# Mutating a minibinder against a carrier domain-containing protein

The target is a carrier domain-containing protein from Gammaproteobacteria.

Target sequence: MTQLNAILVANKIKEIISERLDLDIPISGINETAGLASEVGVDSIGFIELKFQCEEEFKIQIDEEEFVPEHFFSVHTLSSFIIEKSGALQQ

Starting binder: KKKKKEERRAALRFLRRILARAENVENPDEFRELAEEFLEEASRSKDLSDDVVRLIRSAVRFLLWFYVYVKR

In silico complex, binder last:
Amino acid sequence: MTQLNAILVANKIKEIISERLDLDIPISGINETAGLASEVGVDSIGFIELKFQCEEEFKIQIDEEEFVPEHFFSVHTLSSFIIEKSGALQQ
Amino acid sequence: KKKKKEERRAALRFLRRILARAENVENPDEFRELAEEFLEEASRSKDLSDDVVRLIRSAVRFLLWFYVYVKR
């Protein structure tokens, strides 16, 4: 169901942030609702790398209208957007 | 695959140049003006495809939020 996919997507996003953005933060230290810029510490280049990693990992294309702070605010908002974009099986 | 990875690297390299020049820029309009200068340079380059230039442009728009939200 969509919730199981959301958990898996959120955990993968935390893995990307923890392991691929040169941040010194463990997965367990990333709160799903914490602001990625203000609390987790993702910088400007980090957001662009996060976009690329999400596109690769989830096999989606994030259009320029979709690469906006509202979608990238937190792990929760980003995972929600990815599930909607990927066409998760509610339809 | 290799082409998409190379395009991402080129875009990041260009964005890092913009950010280095913008180190002391305090407002988003000044950042936008600087970035447009670099984007015009990029569109004259034979090394950057139209897709890469569009990617850089969308990233600049995202970074404008960064200047308003984070640097304040």
């Amino acid at each position: 169901m969509t919730q199981l996919n959301a958990i898996l997507v959120a955990n993968k996003i935390k893995e990307i942030i923890s392991e691929r953005l040169d941040l010194d933060i463990p997965i367990s230290g990333i709160n799903e609702t914490a602001g990625l810029a203000s609390e987790v510490g993702v910088d400007s280049i980090g957001f662009i790398e996060l976009k690329f990693q999400c596109e690769e990992e989830f096999k989606i294309q994030i259009d320029e209208e979709e690469f906006v702070p509202e979608h990238f605010f937190s792990v929760h908002t980003l995972s929600s957007f990815i599930i909607e974009k990927s066409g998760a099986l509610q339809q | 695959k290799k082409k998409k990875k190379e395009e991402r690297r080129a875009a990041l390299r260009f964005l890092r140049r913009i950010l280095a020049r913008a180190e002391n820029v305090e407002n988003p309009d000044e950042f936008r003006e600087l970035a447009e200068e670099f984007l015009e340079e990029a569109s004259r380059s034979k090394d950057l495809s139209d897709d890469v230039v569009r990617l850089i442009r969308s990233a600049v728009r995202f970074l404008l939020w960064f200047y308003v939200y984070v640097k304040r």

All structures and binding effects described here come from computation, not from laboratory measurement.

## 1. L12F and L19Y

Q: In the binder's first helix, L12 touches the target's I45, I48 and F52, and L19 touches I45. What do L12F and L19Y do?

A: The pair is predicted to be harmful, and the binder can no longer be placed reliably. The rings may be too bulky here, though either could be responsible.

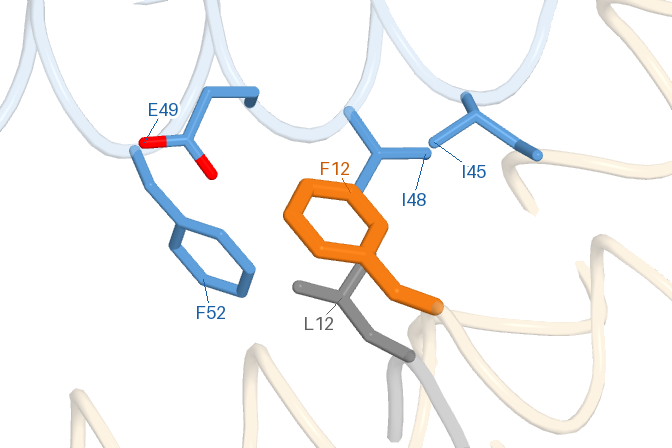
L12F beside the target's I45, I48, E49 and F52, with the old side chain gray, the new one orange and target residues blue. These views use one predicted model apiece and draw its polar contacts as dashes; only those that persist from model to model count as bonds in the text.

## 2. R61F

Q: Binder R61, in the third helix, forms a salt bridge and a backbone hydrogen bond with the target's E64. How does R61F fare?

A: The modelled interface deteriorates, leaving the binding position uncertain. Phenylalanine's side chain can supply neither bond, which probably explains the loss.

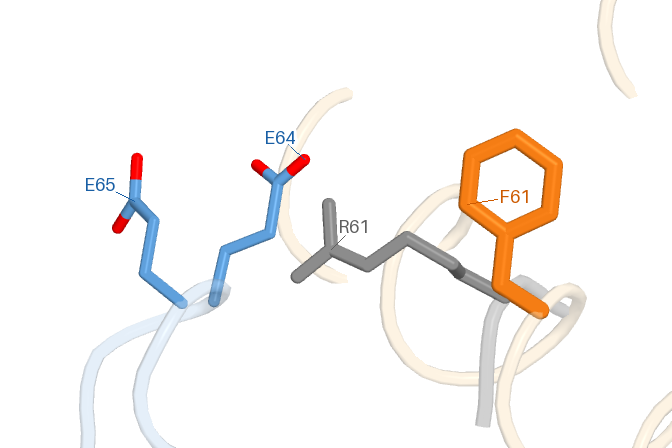
R61F near the target's E64 and E65.

## 3. R61L

Q: What about R61L, which puts a smaller hydrophobic residue in place of the same partner for target E64?

A: This variant is also expected to be a weaker binder, with no dependable pose. That points to the missing charge and hydrogen bonding more than to ring size.

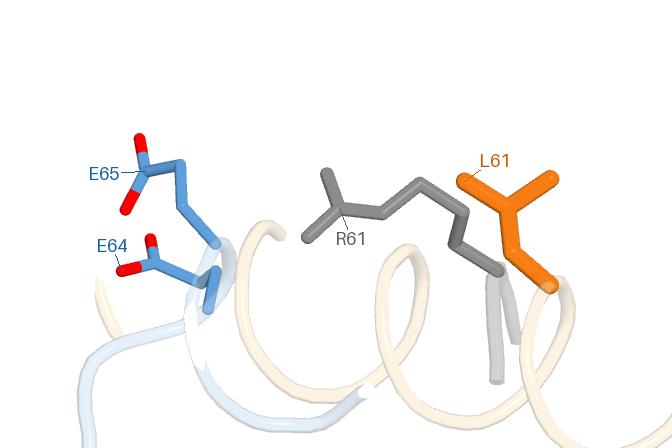
R61L with target residues E64 and E65.

## 4. L12Y

Q: What happens when L12Y alone replaces the leucine lying against the target's I45, I48 and F52?

A: It is predicted to be deleterious, and no convincing complex emerges. A large ring with a polar tip seems to suit this hydrophobic patch less well than leucine.

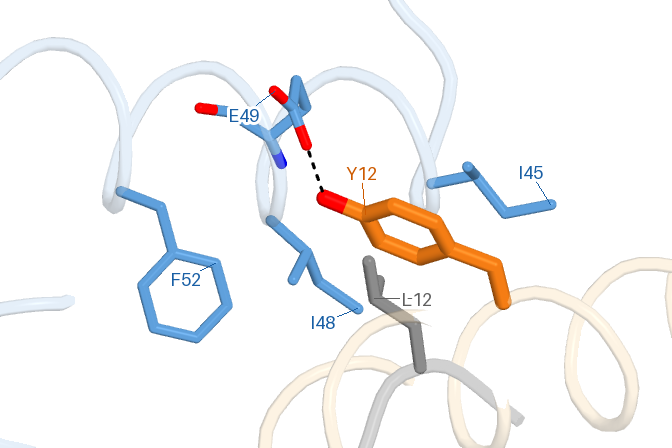
L12Y and the target's I45, I48, E49 and F52.

## 5. L55Y and F62E

Q: On the binder's third helix, L55 grazes target F52, while F62 nestles among target F47, F67, V68, P69 and F72. What follows from L55Y with F62E?

A: The modelled interaction gets weaker and the pose becomes unclear. Putting a charge into that hydrophobic cluster is likely costly, although Y55 may contribute.

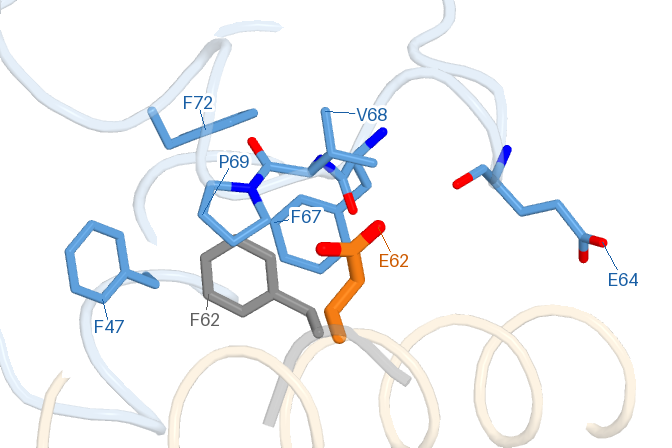
F62E, laid onto the baseline's pose, with the target's F47, E64, F67, V68, P69 and F72.

## 6. R8V and L19M

Q: Binder R8 forms salt bridges with target E55 and E56, leans on F52 and hydrogen bonds to its backbone. Binder L19 meets target I45. How do R8V and L19M fare?

A: They are predicted to be harmful, with no settled binding arrangement. Valine lacks arginine's reach and charge, a plausible cause, but the methionine's effect cannot be separated.

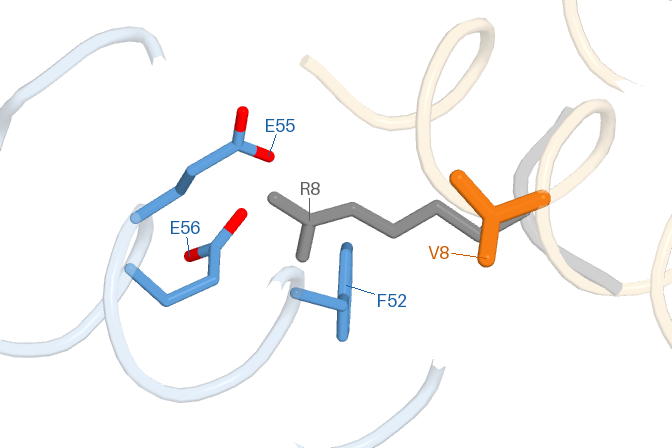
R8V near the target's F52, E55 and E56.

## 7. L55F and R61E

Q: Binder L55 lightly brushes target F52, and binder R61 pairs with target E64. What is the effect of L55F with R61E?

A: The modelled interface deteriorates, and the binder's placement is again doubtful. Glutamate at 61 would be expected to repel E64, so F55 need not be to blame.

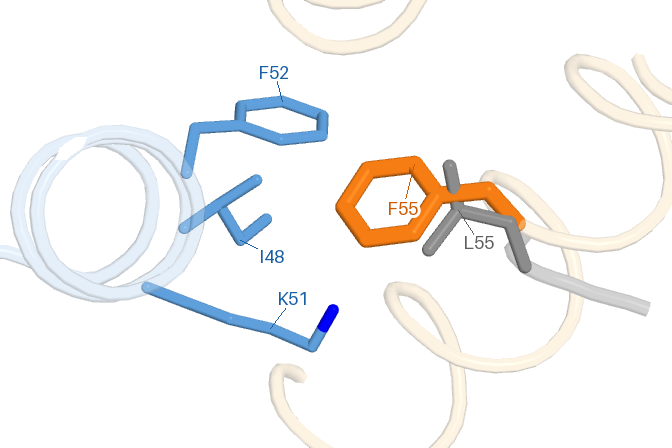
L55F beside the target's I48, K51 and F52.

## 8. F62H

Q: F62H keeps a ring where the binder meets the target's F47, F67, V68, P69 and F72. What does it do?

A: This variant is expected to be a much weaker binder, and it yields no trustworthy pose. Histidine is smaller and more polar, suggesting that the cluster needs hydrophobic bulk as well as a flat shape.

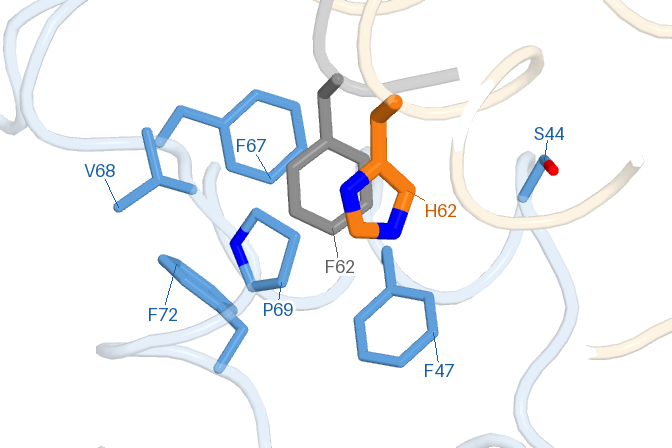
F62H among the target's S44, F47, F67, V68, P69 and F72.

## 9. K4R and F66Y

Q: Binder K4 has no steady partner, while F66, in the third helix, rests on target A37 and F47. What do K4R and F66Y bring?

A: They are predicted to be beneficial and enter the baseline. Y66 keeps target F47 and reaches D43 and S44, binder V70 picks up target A37, and R4 skims target I60. Tyrosine may suit this boundary between hydrophobic and polar surface, though neither mutation is tested alone.

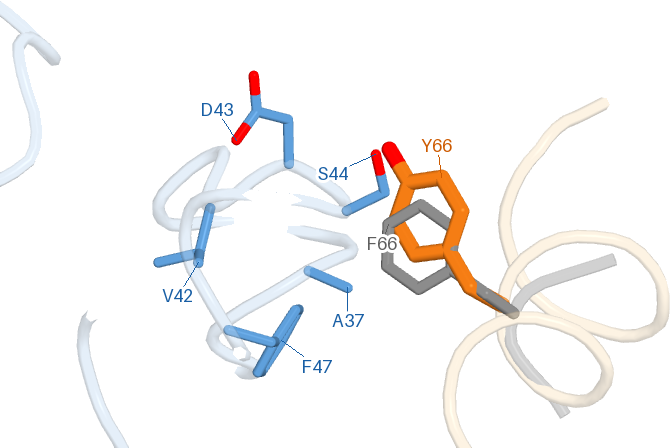
F66Y with the target's A37, V42, D43, S44 and F47.

## 10. A11T, S58G and L63M

Q: Binder A11 makes no lasting contact, S58 touches target E64, and L63 touches target S44 and I48. How do A11T, S58G and L63M change things?

A: The modelled interaction gets stronger, so all three are kept. T11 meets target F52, M63 retains the leucine's partners, and G58 only grazes E64 and F67. Target I45 gains binder L15 and loses R16. Threonine may fill a gap beside F52, but the credit belongs to the set.

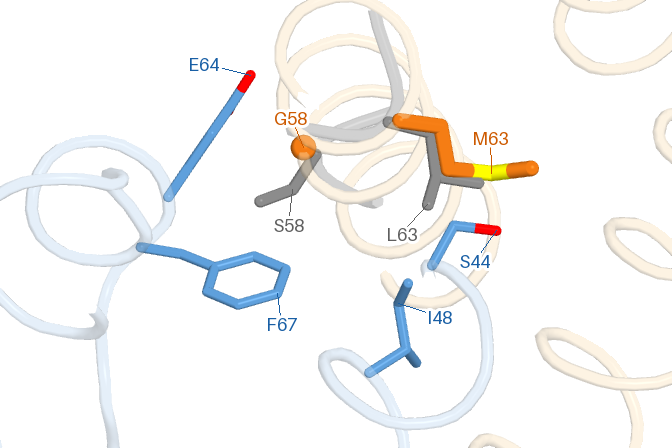
L63M and S58G near the target's S44, I48, E64 and F67.

## 11. L55D and A59S

Q: Binder L55 sits just within reach of target K51 and F52, and A59 lies against target I48. What about L55D with A59S?

A: The pair is predicted to be helpful and joins the baseline. D55 forms a salt bridge with target K51 and rests on F52, S59 stays against I48, and binder R57 reaches target E64. The new charge pair is a likely reason, although the serine may matter too.

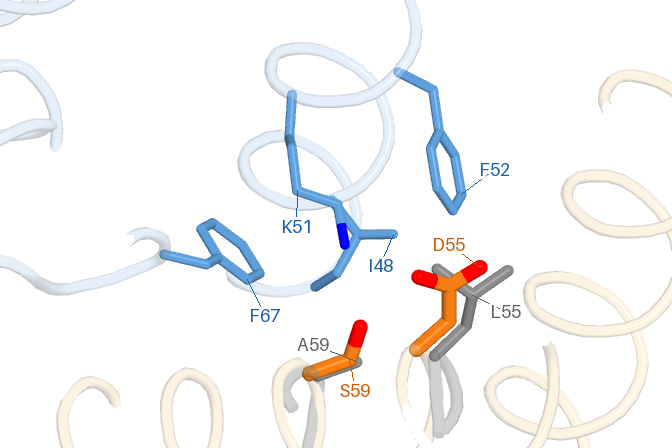
A59S and L55D with the target's I48, K51, F52 and F67.

## 12. L12A and F62Y

Q: Binder L12 now touches target F52, and F62 still occupies the cluster around target F47 and F72. How do L12A and F62Y fare?

A: The modelled interface deteriorates. Y62 keeps the same neighbors, but A12 has no steady contact. Binder D55 loses target F52, while R4 gains target Q61. The cost could come from shrinking residue 12, from adding a hydroxyl to the cluster, or from both.

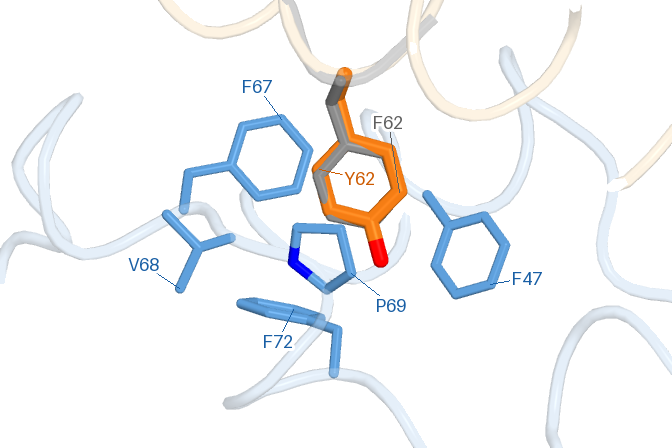
F62Y among the target's F47, F67, V68, P69 and F72.

## 13. L15A

Q: L15, in the binder's first helix, presses against target I48. What does L15A do?

A: The variant is expected to be a stronger binder and becomes the baseline. A15 only brushes target I45 and I48. Binder R8 trades target E55 for E49, and R4 reaches F52, though close to the like-charged K51. Binder L12 loses target F52, and R57 loses E64. A smaller side chain may let the helix settle differently, but the contacts give no clear explanation.

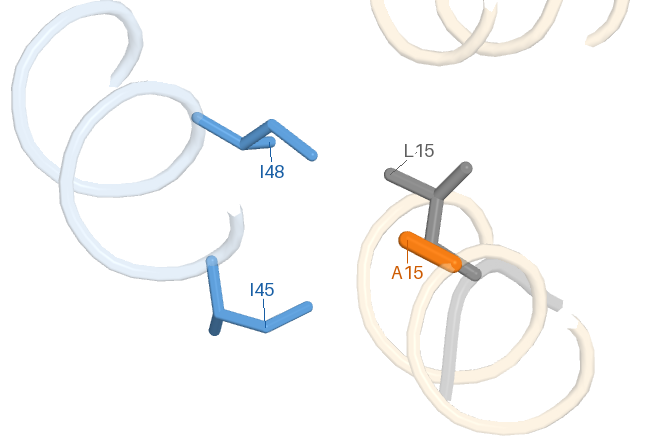
L15A beside the target's I45 and I48.

## 14. L48H and F62M

Q: The binder's L48 lies in a loop with no regular target contact, while F62 sits in the target's hydrophobic cluster. What comes of L48H with F62M?

A: They are predicted to be deleterious. H48 finds no partner, and M62 keeps the cluster except for target F47. Binder R8 regains target E55 and E56, and R57 regains E64, while R4 leaves K51 and F52, and K5 loses E56. Methionine probably fills the site less well than a ring, though it is not tested alone.

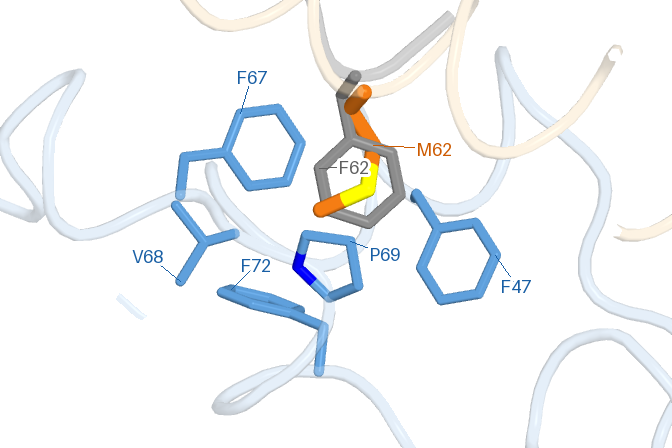
F62M with the target's F47, F67, V68, P69 and F72.

## 15. L12F

Q: In the current baseline, binder L12 touches target I48. How does L12F do by itself?

A: The modelled interaction gets weaker, even though F12 spreads across target I45, I48, E49 and F52. Binder R8 switches from target E49 to E56, R4 loses F52, and K5 loses E56, while R57 gains E64. The ring may disturb its neighbors more than its extra contacts are worth.

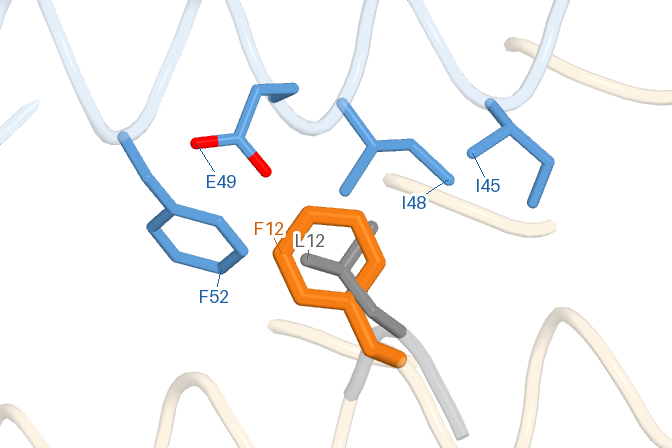
L12F near the target's I45, I48, E49 and F52.

## 16. K1S

Q: K1, at the binder's N-terminus, has no steady contact with the target. What is the effect of K1S?

A: It is predicted to be helpful and is carried forward. S1 has no target partner either, so the contacts do not explain the gain.

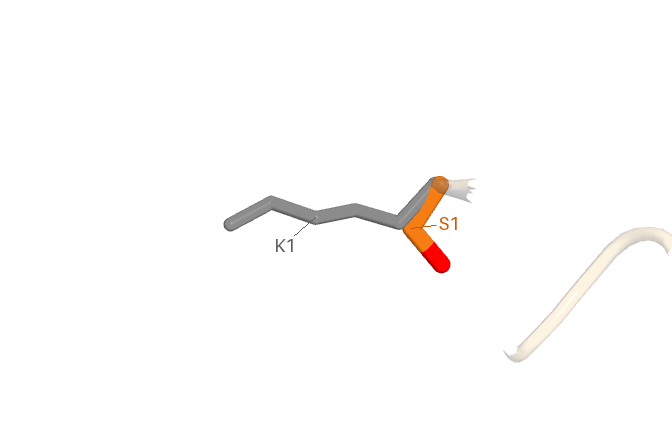
K1S, with no target residue close enough to be drawn.

## 17. R17E and F62M

Q: R17, in the binder's first helix, has no stable target partner, and F62 contacts the cluster that includes target F47. What do R17E and F62M do?

A: The variant is expected to be a weaker binder. E17 makes no steady contact and M62 again loses target F47, although binder R54 and R57 reach target E64, and W65 reaches A37. Both F62M variants share that loss, which suggests, without proving, that methionine is responsible.

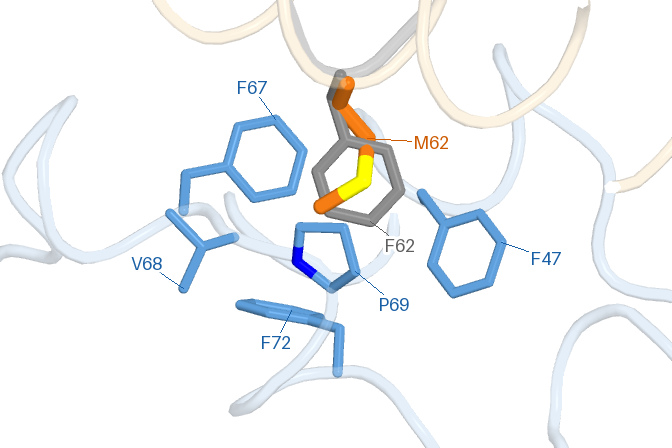
F62M among the target's F47, F67, V68, P69 and F72.

## What this target wants

The best design is variant 16, carrying K1S, K4R, A11T, L15A, L55D, S58G, A59S, L63M and F66Y. Its interface is modelled with confidence, and it is expected to be a much stronger binder than the starting design.

Final binder: SKKRKEERRATLRFARRILARAENVENPDEFRELAEEFLEEASRSKDLSDDVVRDIRGSVRFMLWYYVYVKR

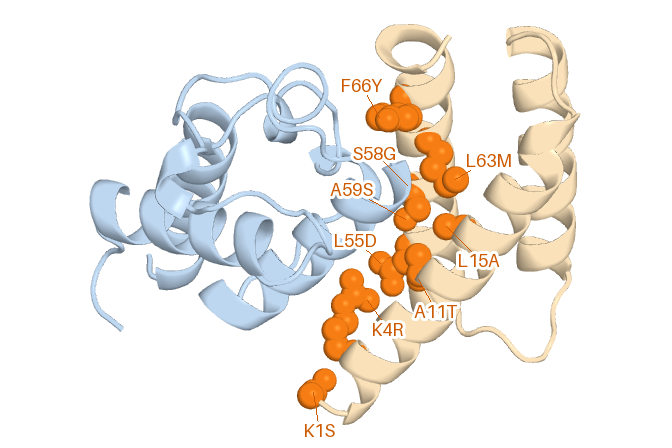
The final complex, with the target pale blue, the binder pale orange and side chains that differ from the start shown as orange spheres.

The predictions favor phenylalanine at binder position 62, set among the target's F47, F67, V68, P69 and F72. Histidine there is predicted to be very harmful, and variants containing glutamate, tyrosine or methionine there also fall behind.

Along the target's I45, I48 and F52, the models favor moderate size over bulk: leucine at binder position 12 and alanine at 15. The final design also covers this patch with T11, R16, L19, S59 and M63. Nearby, binder Y66 meets target D43 and S44, with W65 on P69 and V70 on A37, though their individual contributions are unknown.

Around these surfaces, the predictions favor complementary charges: arginine at binder position 61 for target E64, and probably arginine at 8 for E49 and aspartate at 55 for K51. They argue against removing the positive charge at 61, putting polar groups at 62, or enlarging residue 12 to an aromatic ring, even when it touches more of the target.